The target is an acyl-CoA thioesterase from Croceimicrobium.

Target sequence: MIVHEIPKIVEAKDLDDLNHVNNVVYLQWVQDVASSHWFSRAGKNTGVIWVVRKHEIEYLAPAHLGDELSLRTWVESMEGLTSLRKVEILRGTEVICCCTSQWIMLDAKSFRPRRISPELAALFIEQS

Starting nanobody, numbered sequentially rather than by an antibody scheme: EVQLVESGGGLVQAGGSLRLSCVASGINIIDSVLAWYRQPPGNERDWVATILLSRSGSADSVKGRFTVSRDNAKNTLYLQMNSLEPEDTATYYCWDIYRNIWGQGTLVTVSS

The two are predicted to dock like this:
Amino acid sequence: MIVHEIPKIVEAKDLDDLNHVNNVVYLQWVQDVASSHWFSRAGKNTGVIWVVRKHEIEYLAPAHLGDELSLRTWVESMEGLTSLRKVEILRGTEVICCCTSQWIMLDAKSFRPRRISPELAALFIEQS
Amino acid sequence: EVQLVESGGGLVQAGGSLRLSCVASGINIIDSVLAWYRQPPGNERDWVATILLSRSGSADSVKGRFTVSRDNAKNTLYLQMNSLEPEDTATYYCWDIYRNIWGQGTLVTVSS
């Protein structure tokens, strides 16, 4: 399991008028860490885009101004056109949000559906 | 139950036009990525065009002649085919990429 992790400190811009992190912001963080992981392993100019089919997100605990969070992600599977990605958002050891996302790979210019090569999958999924 | 049903195929002379429809039921196509493929007689399915939200792309062989579109209110995907050539003869399939669901196809025959 190749885990990618980035820090996040909750800022005033992340809060709604009730001083809680808005649920939409959690989903933005899910996409941020996924994008960070993709570029760190695959680089720029890959000629592909990913479109999300589905996010299944669970809001387990609220986040507040100044919370020091860890955004963790890994790819569970890459088969055919589809990548199954997991994200966890942690405060210390407590998971405060988790998400499972299904992503579909397309050619960036034509939107032709493209199969995920074994070489690309190996960047995200450990061989045993 | 989820279905995609193509229609609008038929026999047309070279230079003519056809509009294909793909009506979806049991799903809402607004939430999907949709494509047209075609299978010429004795050959594999070839990609024709994809629509993603308001953007689209098509194969070089049909660029400028075929236009993919959709009507979300009617839950229908379209393929407008102009300047048809005998090489466009094929069974045309619509595909919901997200759900991996194919229609049964509609035959287009272009005579010279």
């Amino acid at each position: 399991m190749i885990v990618h992790e980035i820090p996040k400190i909750v800022e005033a811009k992340d809060l709604d008028d009730l001083n809680h992190v808005n649920n939409v912001v959690y989903l933005q963080w899910v996409q941020d860490v996924a994008s960070s992981h993709w570029f760190s392993r695959a680089g720029k100019n890959t000629g592909v885009i990913w479109v999300v089919r589905k996010h299944e997100i669970e809001y387990l605990a609220p986040a507040h101004l100044g919370d020091e969070l860890s955004l963790r992600t890994w790819v569970e599977s890459m088969e055919g056109l589809t990548s199954l990605r997991k994200v966890e958002i942690l405060r210390g050891t407590e998971v405060i949000c988790c998400c499972t996302s299904q992503w579909i790979m397309l050619d960036a210019k034509s939107f032709r559906p493209r199969r995920i090569s074994p070489e690309l999958a190996a960047l995200f999924i450990e061989q045993s | 139950e989820v279905q995609l049903v193509e229609s609008g195929g038929g026999l047309v002379q070279a230079g003519g036009s056809l509009r294909l429809s793909c009506v979806a039921s049991g799903i809402n196509i607004i939430d999907s990525v949709l494509a047209w493929y075609r299978q010429p007689p004795g050959n594999e399915r070839d990609w024709v065009a994809t629509i993603l939200l308001s953007r689209s792309g098509s194969a070089d062989s049909v660029k400028g002649r075929f236009t993919v579109s959709r009507d979300n209110a009617k839950n229908t995907l379209y393929l407008q085919m102009n300047s048809l050539e005998p090489e466009d003869t094929a069974t045309y399939y619509c595909w919901d990429i997200y759900r991996n669901i194919w229609g049964q196809g509609t035959l287009v025959t272009v005579s010279s």

All structures and binding outcomes described here are computed predictions, not measurements.

## Threonine 50 to asparagine

The first mutant changes threonine 50 to asparagine in the nanobody's CDR2, and predicted affinity is lower. In the starting design, Thr50 lies against the target's loop residue Phe111 and hydrogen bonds to its backbone. With asparagine there, the model cannot place the nanobody reliably. An amide can also make hydrogen bonds, but it reaches farther than threonine's hydroxyl and has a different geometry, so polarity alone is probably not enough. The starting sequence remains the working design.

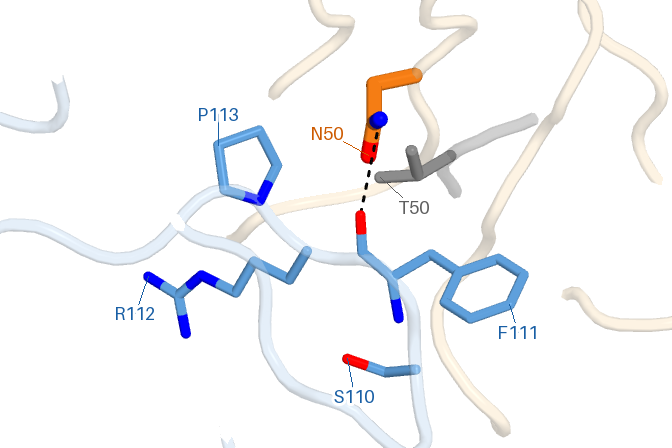
Threonine 50 to asparagine, with the old side chain in gray, the new one in orange, and target residues Ser110, Phe111, Arg112 and Pro113 in blue. The close-ups each come from a single predicted structure, whose polar contacts are dashed; only those that persist from model to model count as bonds in the text.

## Threonine 50 to phenylalanine

Changing threonine 50 to phenylalanine is predicted to impair binding severely. One could imagine the new ring stacking on the target's Phe111, but no dependable bound arrangement emerges. Phenylalanine gives up the hydroxyl that bonds to the target backbone and needs much more room, and either could account for the loss.

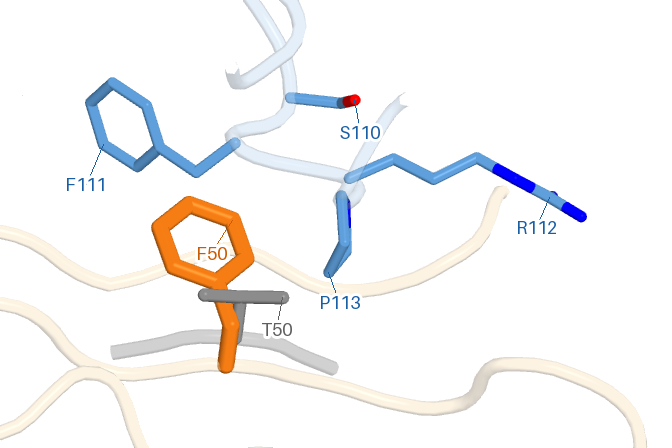
Threonine 50 to phenylalanine, overlaid on the earlier design's pose beside target residues Ser110 to Pro113.

## Leucine 52 to methionine

Also in CDR2, replacing leucine 52 with methionine leaves predicted affinity about the same. Leu52 rests against the target's Phe111, and methionine does likewise. The two are hydrophobic and similar in volume, so this contact seems to accept either a branched or a flexible chain. The working design keeps leucine.

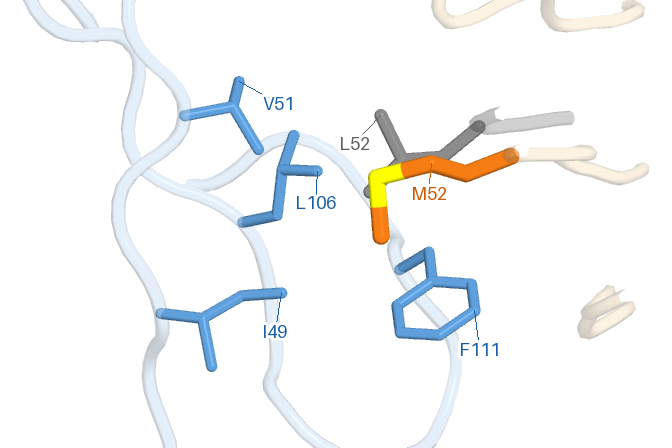
Leucine 52 to methionine, with target residues Ile49, Val51, Leu106 and Phe111.

## Tyrosine 98 to aspartate

The CDR3 replacement of tyrosine 98 with aspartate makes the nanobody less likely to bind, by the model. Tyr98 lies across Val51 and Arg53 on a target strand and hydrogen bonds to the backbone of Val52 between them. Aspartate could in principle pair with Arg53, but the mutant has no well-defined position on the target. A short, charged side chain is probably a poor substitute for the ring's broad surface, and tyrosine stays.

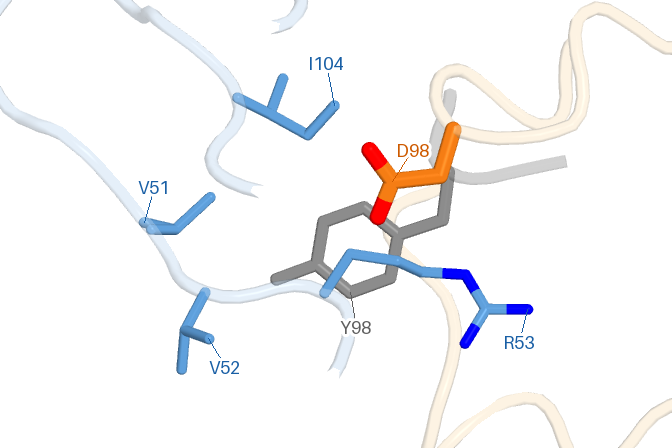
Tyrosine 98 to aspartate, superimposed on the earlier design's pose with target residues Val51, Val52, Arg53 and Ile104.

## Serine 56 to threonine

Serine 56 to threonine, in CDR2, is predicted to be harmless but brings no gain. Both side chains only graze the target's Phe111, so the extra methyl group presumably has little to bury itself against. The replacement is not carried forward.

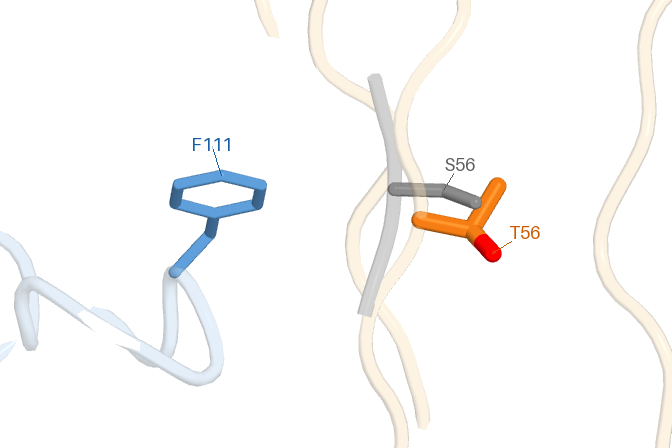
Serine 56 to threonine, near target residue Phe111.

## Isoleucine 97 to valine

Predicted affinity is higher when CDR3's isoleucine 97 is shortened to valine. Ile97 contacts the target's Ile104 and Pro113, whereas valine keeps only Pro113. The contacts alone do not explain the gain, though a smaller branched side chain may let the neighboring residues settle more comfortably. Val97 enters the working design.

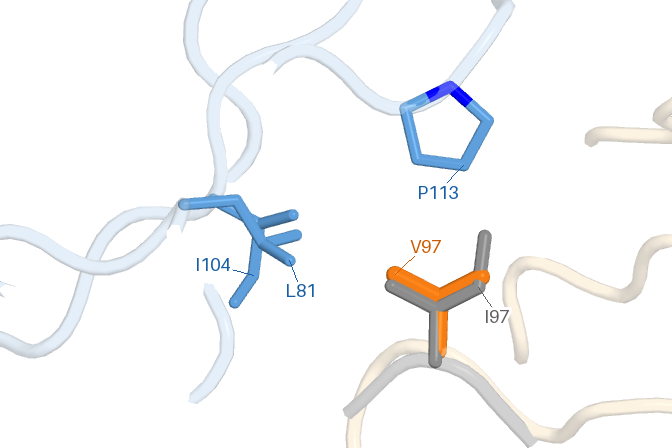
Isoleucine 97 to valine, with target residues Leu81, Ile104 and Pro113.

## Threonine 50 to isoleucine

On this new background, threonine 50 to isoleucine is predicted to be very harmful. The working design still has Thr50 bonded to the backbone of the target's Phe111, while the mutant gives no trustworthy complex. Isoleucine preserves threonine's branching at the beta carbon but has an ethyl group in place of the hydroxyl, which suggests that branching alone cannot hold this site.

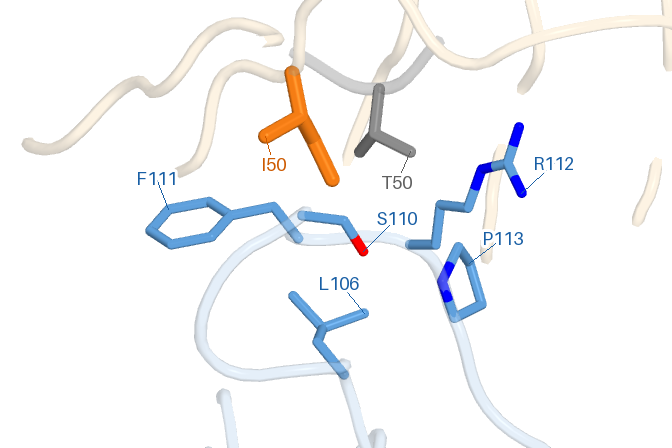
Threonine 50 to isoleucine, with target residues Leu106 and Ser110 to Pro113.

## Threonine 50 to arginine

With threonine 50 changed to arginine, predicted affinity is much lower. The close fit against the target's Phe111 gives way to an uncertain placement of the whole nanobody. Arginine has hydrogen bond donors to spare, but at the end of a chain that is probably too long for this spot. Its positive charge may also be unwelcome near the target's Arg112.

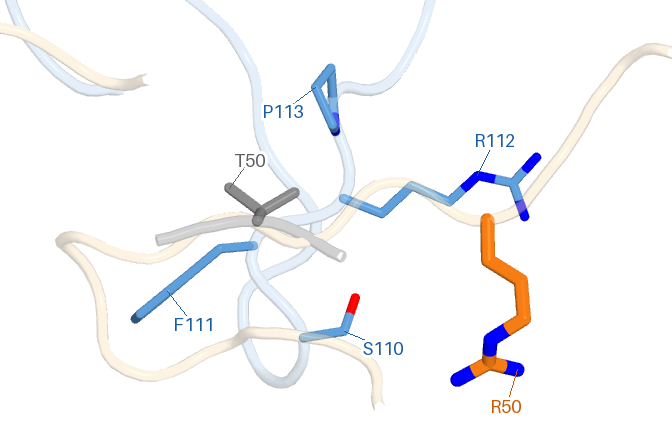
Threonine 50 to arginine, laid over the earlier design's pose next to target residues Ser110 to Pro113.

## Threonine 50 to glutamine

The threonine 50 to glutamine mutant is far less likely to bind, by the model. It finds no convincing alternative to threonine's grip on the target's Phe111. Glutamine is polar and uncharged, so charge or hydrophobicity cannot be the whole problem at this position. More plausibly, the hydrogen bonding group has to sit close to the nanobody's own backbone. Thr50 stays.

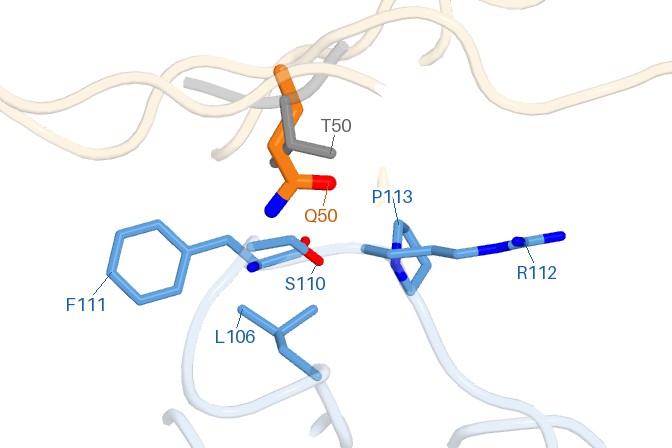
Threonine 50 to glutamine, overlaid on the earlier design's pose with target residues Leu106 and Ser110 to Pro113.

## Arginine 99 to asparagine

In CDR3, arginine 99 to asparagine is predicted to improve binding. Arg99 only brushes the target's Arg53, an encounter that brings like charges together. Asparagine is neutral and forms a hydrogen bond with Arg53, for which its amide oxygen is a natural acceptor. The gain may come from the new bond, from relieved repulsion, or from both. The working design now carries Val97 and Asn99.

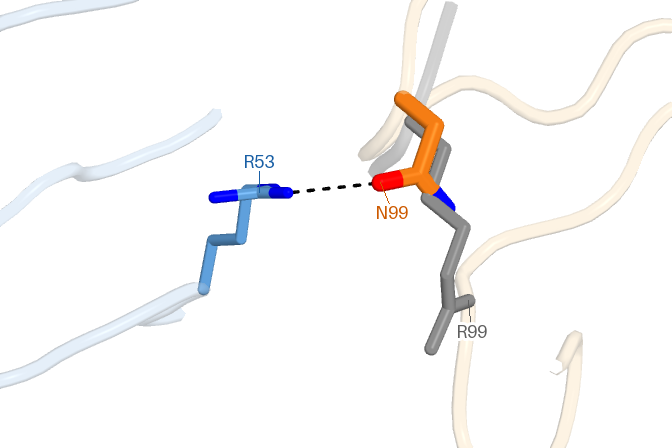
Arginine 99 to asparagine, beside target residue Arg53.

## Asparagine 99 to tryptophan

Taking the new asparagine 99 to tryptophan sharply lowers predicted affinity. The hydrogen bond to the target's Arg53 disappears, leaving only a glancing contact. An indole ring can stack favorably on arginine, but here it apparently adds bulk without finding that arrangement. Asn99 is retained.

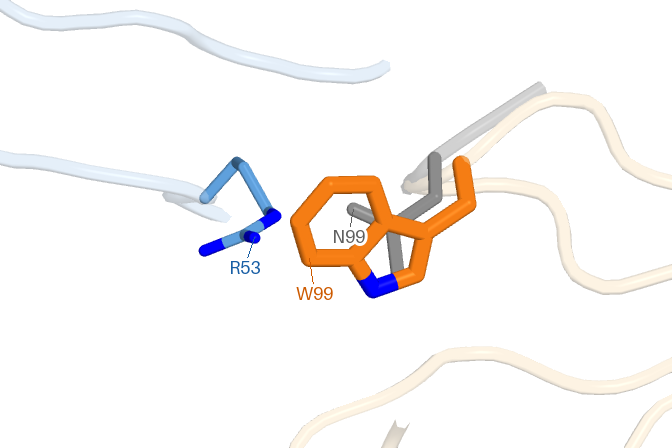
Asparagine 99 to tryptophan, beside target residue Arg53.

## Tyrosine 98 to phenylalanine

Next door, tyrosine 98 to phenylalanine is predicted to be helpful. In the working design, the Tyr98 ring contacts the target's Val51, Arg53 and Ile104. Its hydroxyl bonds to the backbone of Val52, and its own backbone bonds to Arg53. Phenylalanine preserves all of this except the bond to Val52.

Losing a hydrogen bond need not be costly, because a hydroxyl must shed water to enter an interface and an imperfect bond may not repay that. Read alongside the aspartate mutant, this suggests that the ring is the valuable part. Phe98 joins Val97 and Asn99 in the working design.

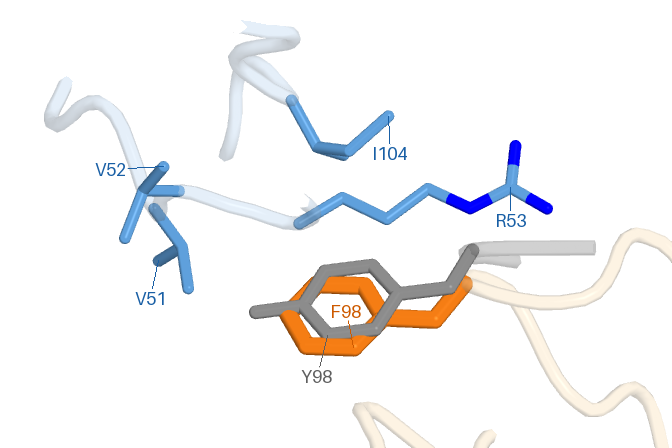
Tyrosine 98 to phenylalanine, with target residues Val51, Val52, Arg53 and Ile104.

## Arginine 55 to valine

Back in CDR2, arginine 55 to valine is predicted to impair binding. Both residues lean on the target's Phe111, so any difference may lie in the quality of that contact. Arginine offers a long chain and a flat, positively charged group that can interact with an aromatic face, and valine has neither. Arg55 is kept.

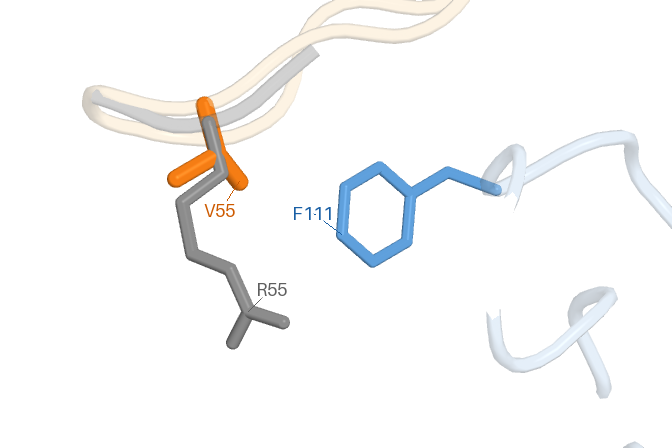
Arginine 55 to valine, with target residue Phe111.

## Asparagine 28 to serine

Predicted affinity is essentially unchanged by asparagine 28 to serine. This CDR1 position makes no consistent contact with the target in either form, so a neutral result for a swap of small polar residues is unsurprising. The working design retains asparagine.

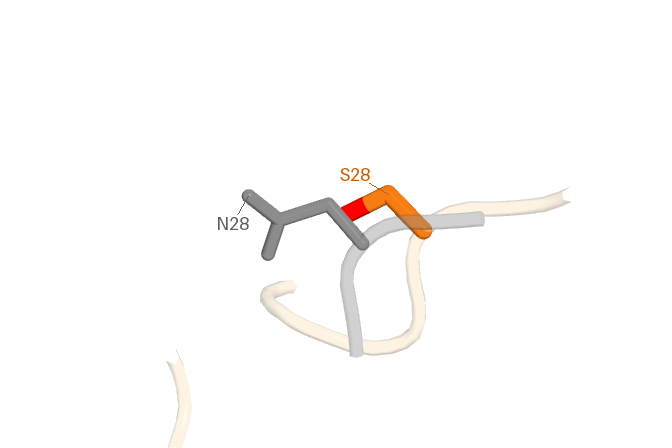
Asparagine 28 to serine, with no target residue near enough to be drawn.

## Glycine 57 to alanine

Glycine 57 to alanine, in CDR2, leaves the nanobody much less likely to bind, by the model. Gly57 just skims the target's Ser110 and Phe111, while alanine presses against Ser110. Elsewhere, the nanobody's Thr50 loses its hydrogen bond to the Phe111 backbone, and Leu52 loses the contact it now has with the target's Val51. Val97 regains a lapsed contact with the target's Pro113, evidently without making up the difference.

The added methyl group probably acts as a wedge, shifting the target loop away from Thr50, although glycine's backbone freedom could matter too. Gly57 stays.

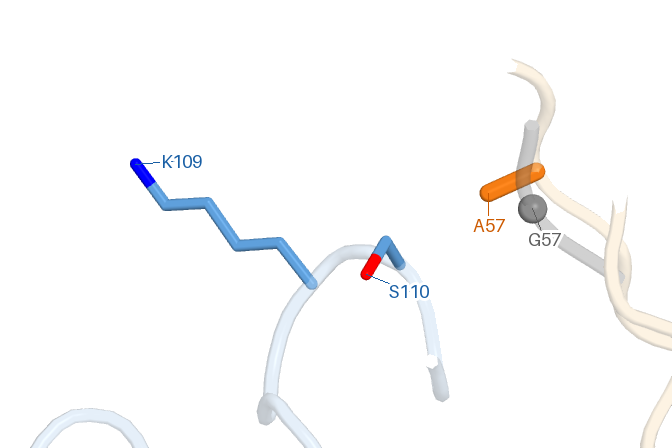
Glycine 57 to alanine, with target residues Lys109 and Ser110.

## Threonine 50 to leucine

A large drop in predicted affinity follows the change of threonine 50 to leucine. Thr50 both touches the target's Phe111 and bonds to its backbone, and with leucine the model no longer settles on a binding mode. A larger, purely hydrocarbon side chain may crowd the loop while leaving a backbone polar group without a partner.

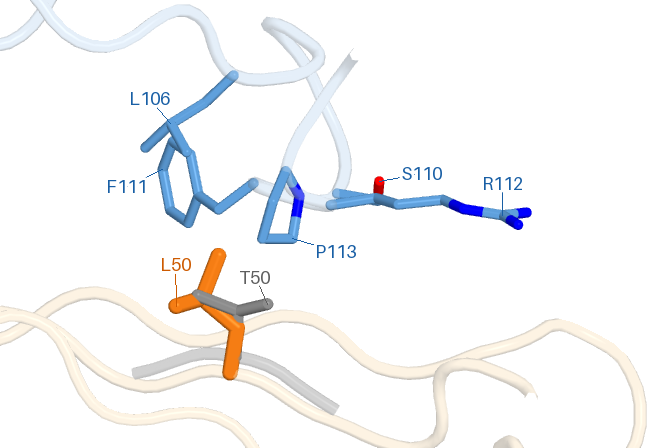
Threonine 50 to leucine, superimposed on the earlier design's pose with target residues Leu106 and Ser110 to Pro113.

## Serine 54 to aspartate

Serine 54 to aspartate is predicted to be neutral. Although this CDR2 position adjoins the nanobody's Arg55, neither serine nor aspartate engages the target in a lasting way. The new negative charge seems to find no partner across the interface, and the replacement is not adopted.

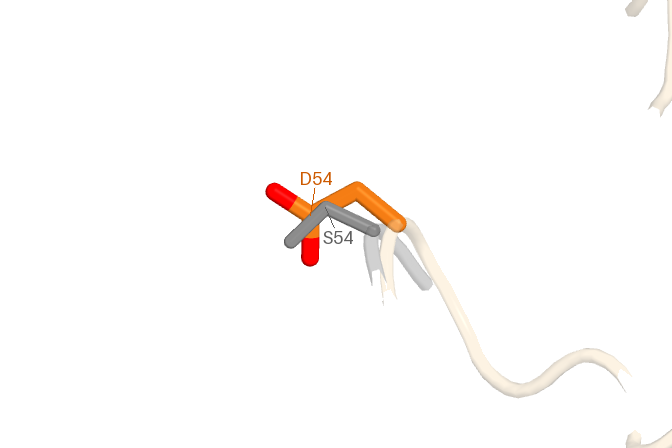
Serine 54 to aspartate, with no target residue close enough to appear.

## Threonine 50 to valine

Threonine 50 to valine is predicted to be strongly harmful. In place of the defined contact with the target's Phe111, there is again no reliable docking. This comparison is especially informative because valine has nearly threonine's size and shape, with a methyl where the hydroxyl was. Bulk is hard to blame, which points to the hydroxyl and its bond to the target backbone.

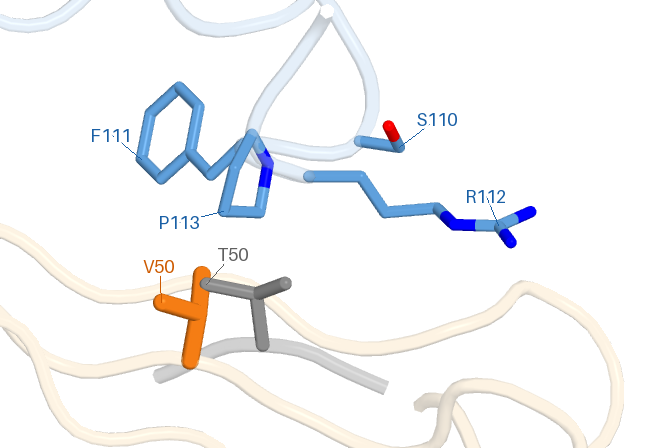
Threonine 50 to valine, with target residues Ser110 to Pro113.

## Arginine 55 to tyrosine

Changing arginine 55 to tyrosine gives lower predicted affinity. Tyrosine still sits against the target's Phe111, so no lost contact explains the result. Since neither an aromatic ring nor a small aliphatic group matches arginine here, its charge or flexible reach may be what counts. The working design keeps Arg55.

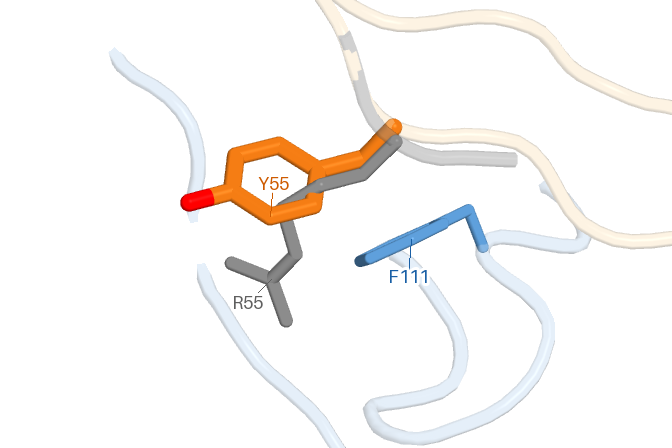
Arginine 55 to tyrosine, with target residue Phe111.

## What the target wants from a binder

The best design combines three CDR3 replacements: isoleucine 97 to valine, tyrosine 98 to phenylalanine and arginine 99 to asparagine. Its predicted affinity is far higher than that of the starting nanobody, though confidence in the modelled interface is only moderate.

Final sequence: EVQLVESGGGLVQAGGSLRLSCVASGINIIDSVLAWYRQPPGNERDWVATILLSRSGSADSVKGRFTVSRDNAKNTLYLQMNSLEPEDTATYYCWDVFNNIWGQGTLVTVSS

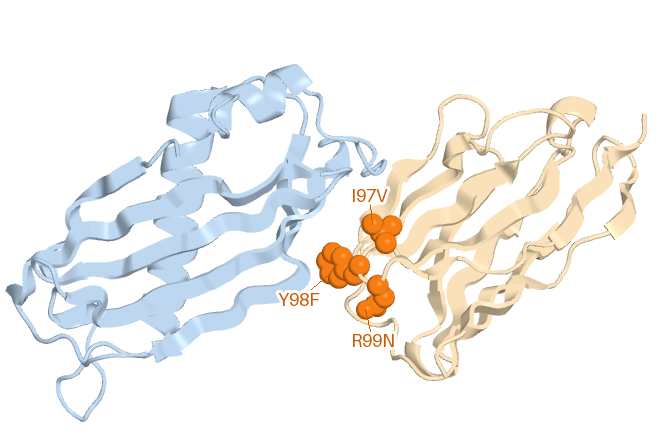
The whole final complex, with the target in pale blue, the nanobody in pale orange and the side chains that differ from the start as orange spheres.

At the target loop around Phe111, the predictions favor a precise fit. The nanobody's position 50 calls for threonine, apparently for a hydroxyl held at the right distance from the target backbone. Every alternative tried there, whether polar, charged or hydrophobic, is predicted to impair binding. Glycine at 57 seems to leave the loop the room it needs, and arginine at 55 is preferred over valine or tyrosine against Phe111.

Along the target strands, the predictions favor phenylalanine at nanobody position 98, covering Val51, Arg53 and Ile104. They also favor a compact, neutral hydrogen bond partner for Arg53 at position 99, and valine over isoleucine at 97.

Other nanobody residues complete the modelled interface: Val33 meets the target's Leu106, framework Trp47 meets Ser110 and Arg112, Trp95 meets Leu81 and Pro113, and Leu52 meets Val51. Of these, only Leu52 is varied, and it tolerates methionine in the starting design. The replacements at the peripheral positions 28, 54 and 56 make little predicted difference.

By the model, the things to avoid are giving up Thr50, adding even a methyl at 57, trading away Arg55, exchanging the ring at 98 for a short acid, and facing the target's Arg53 with a bulky or positively charged residue at 99.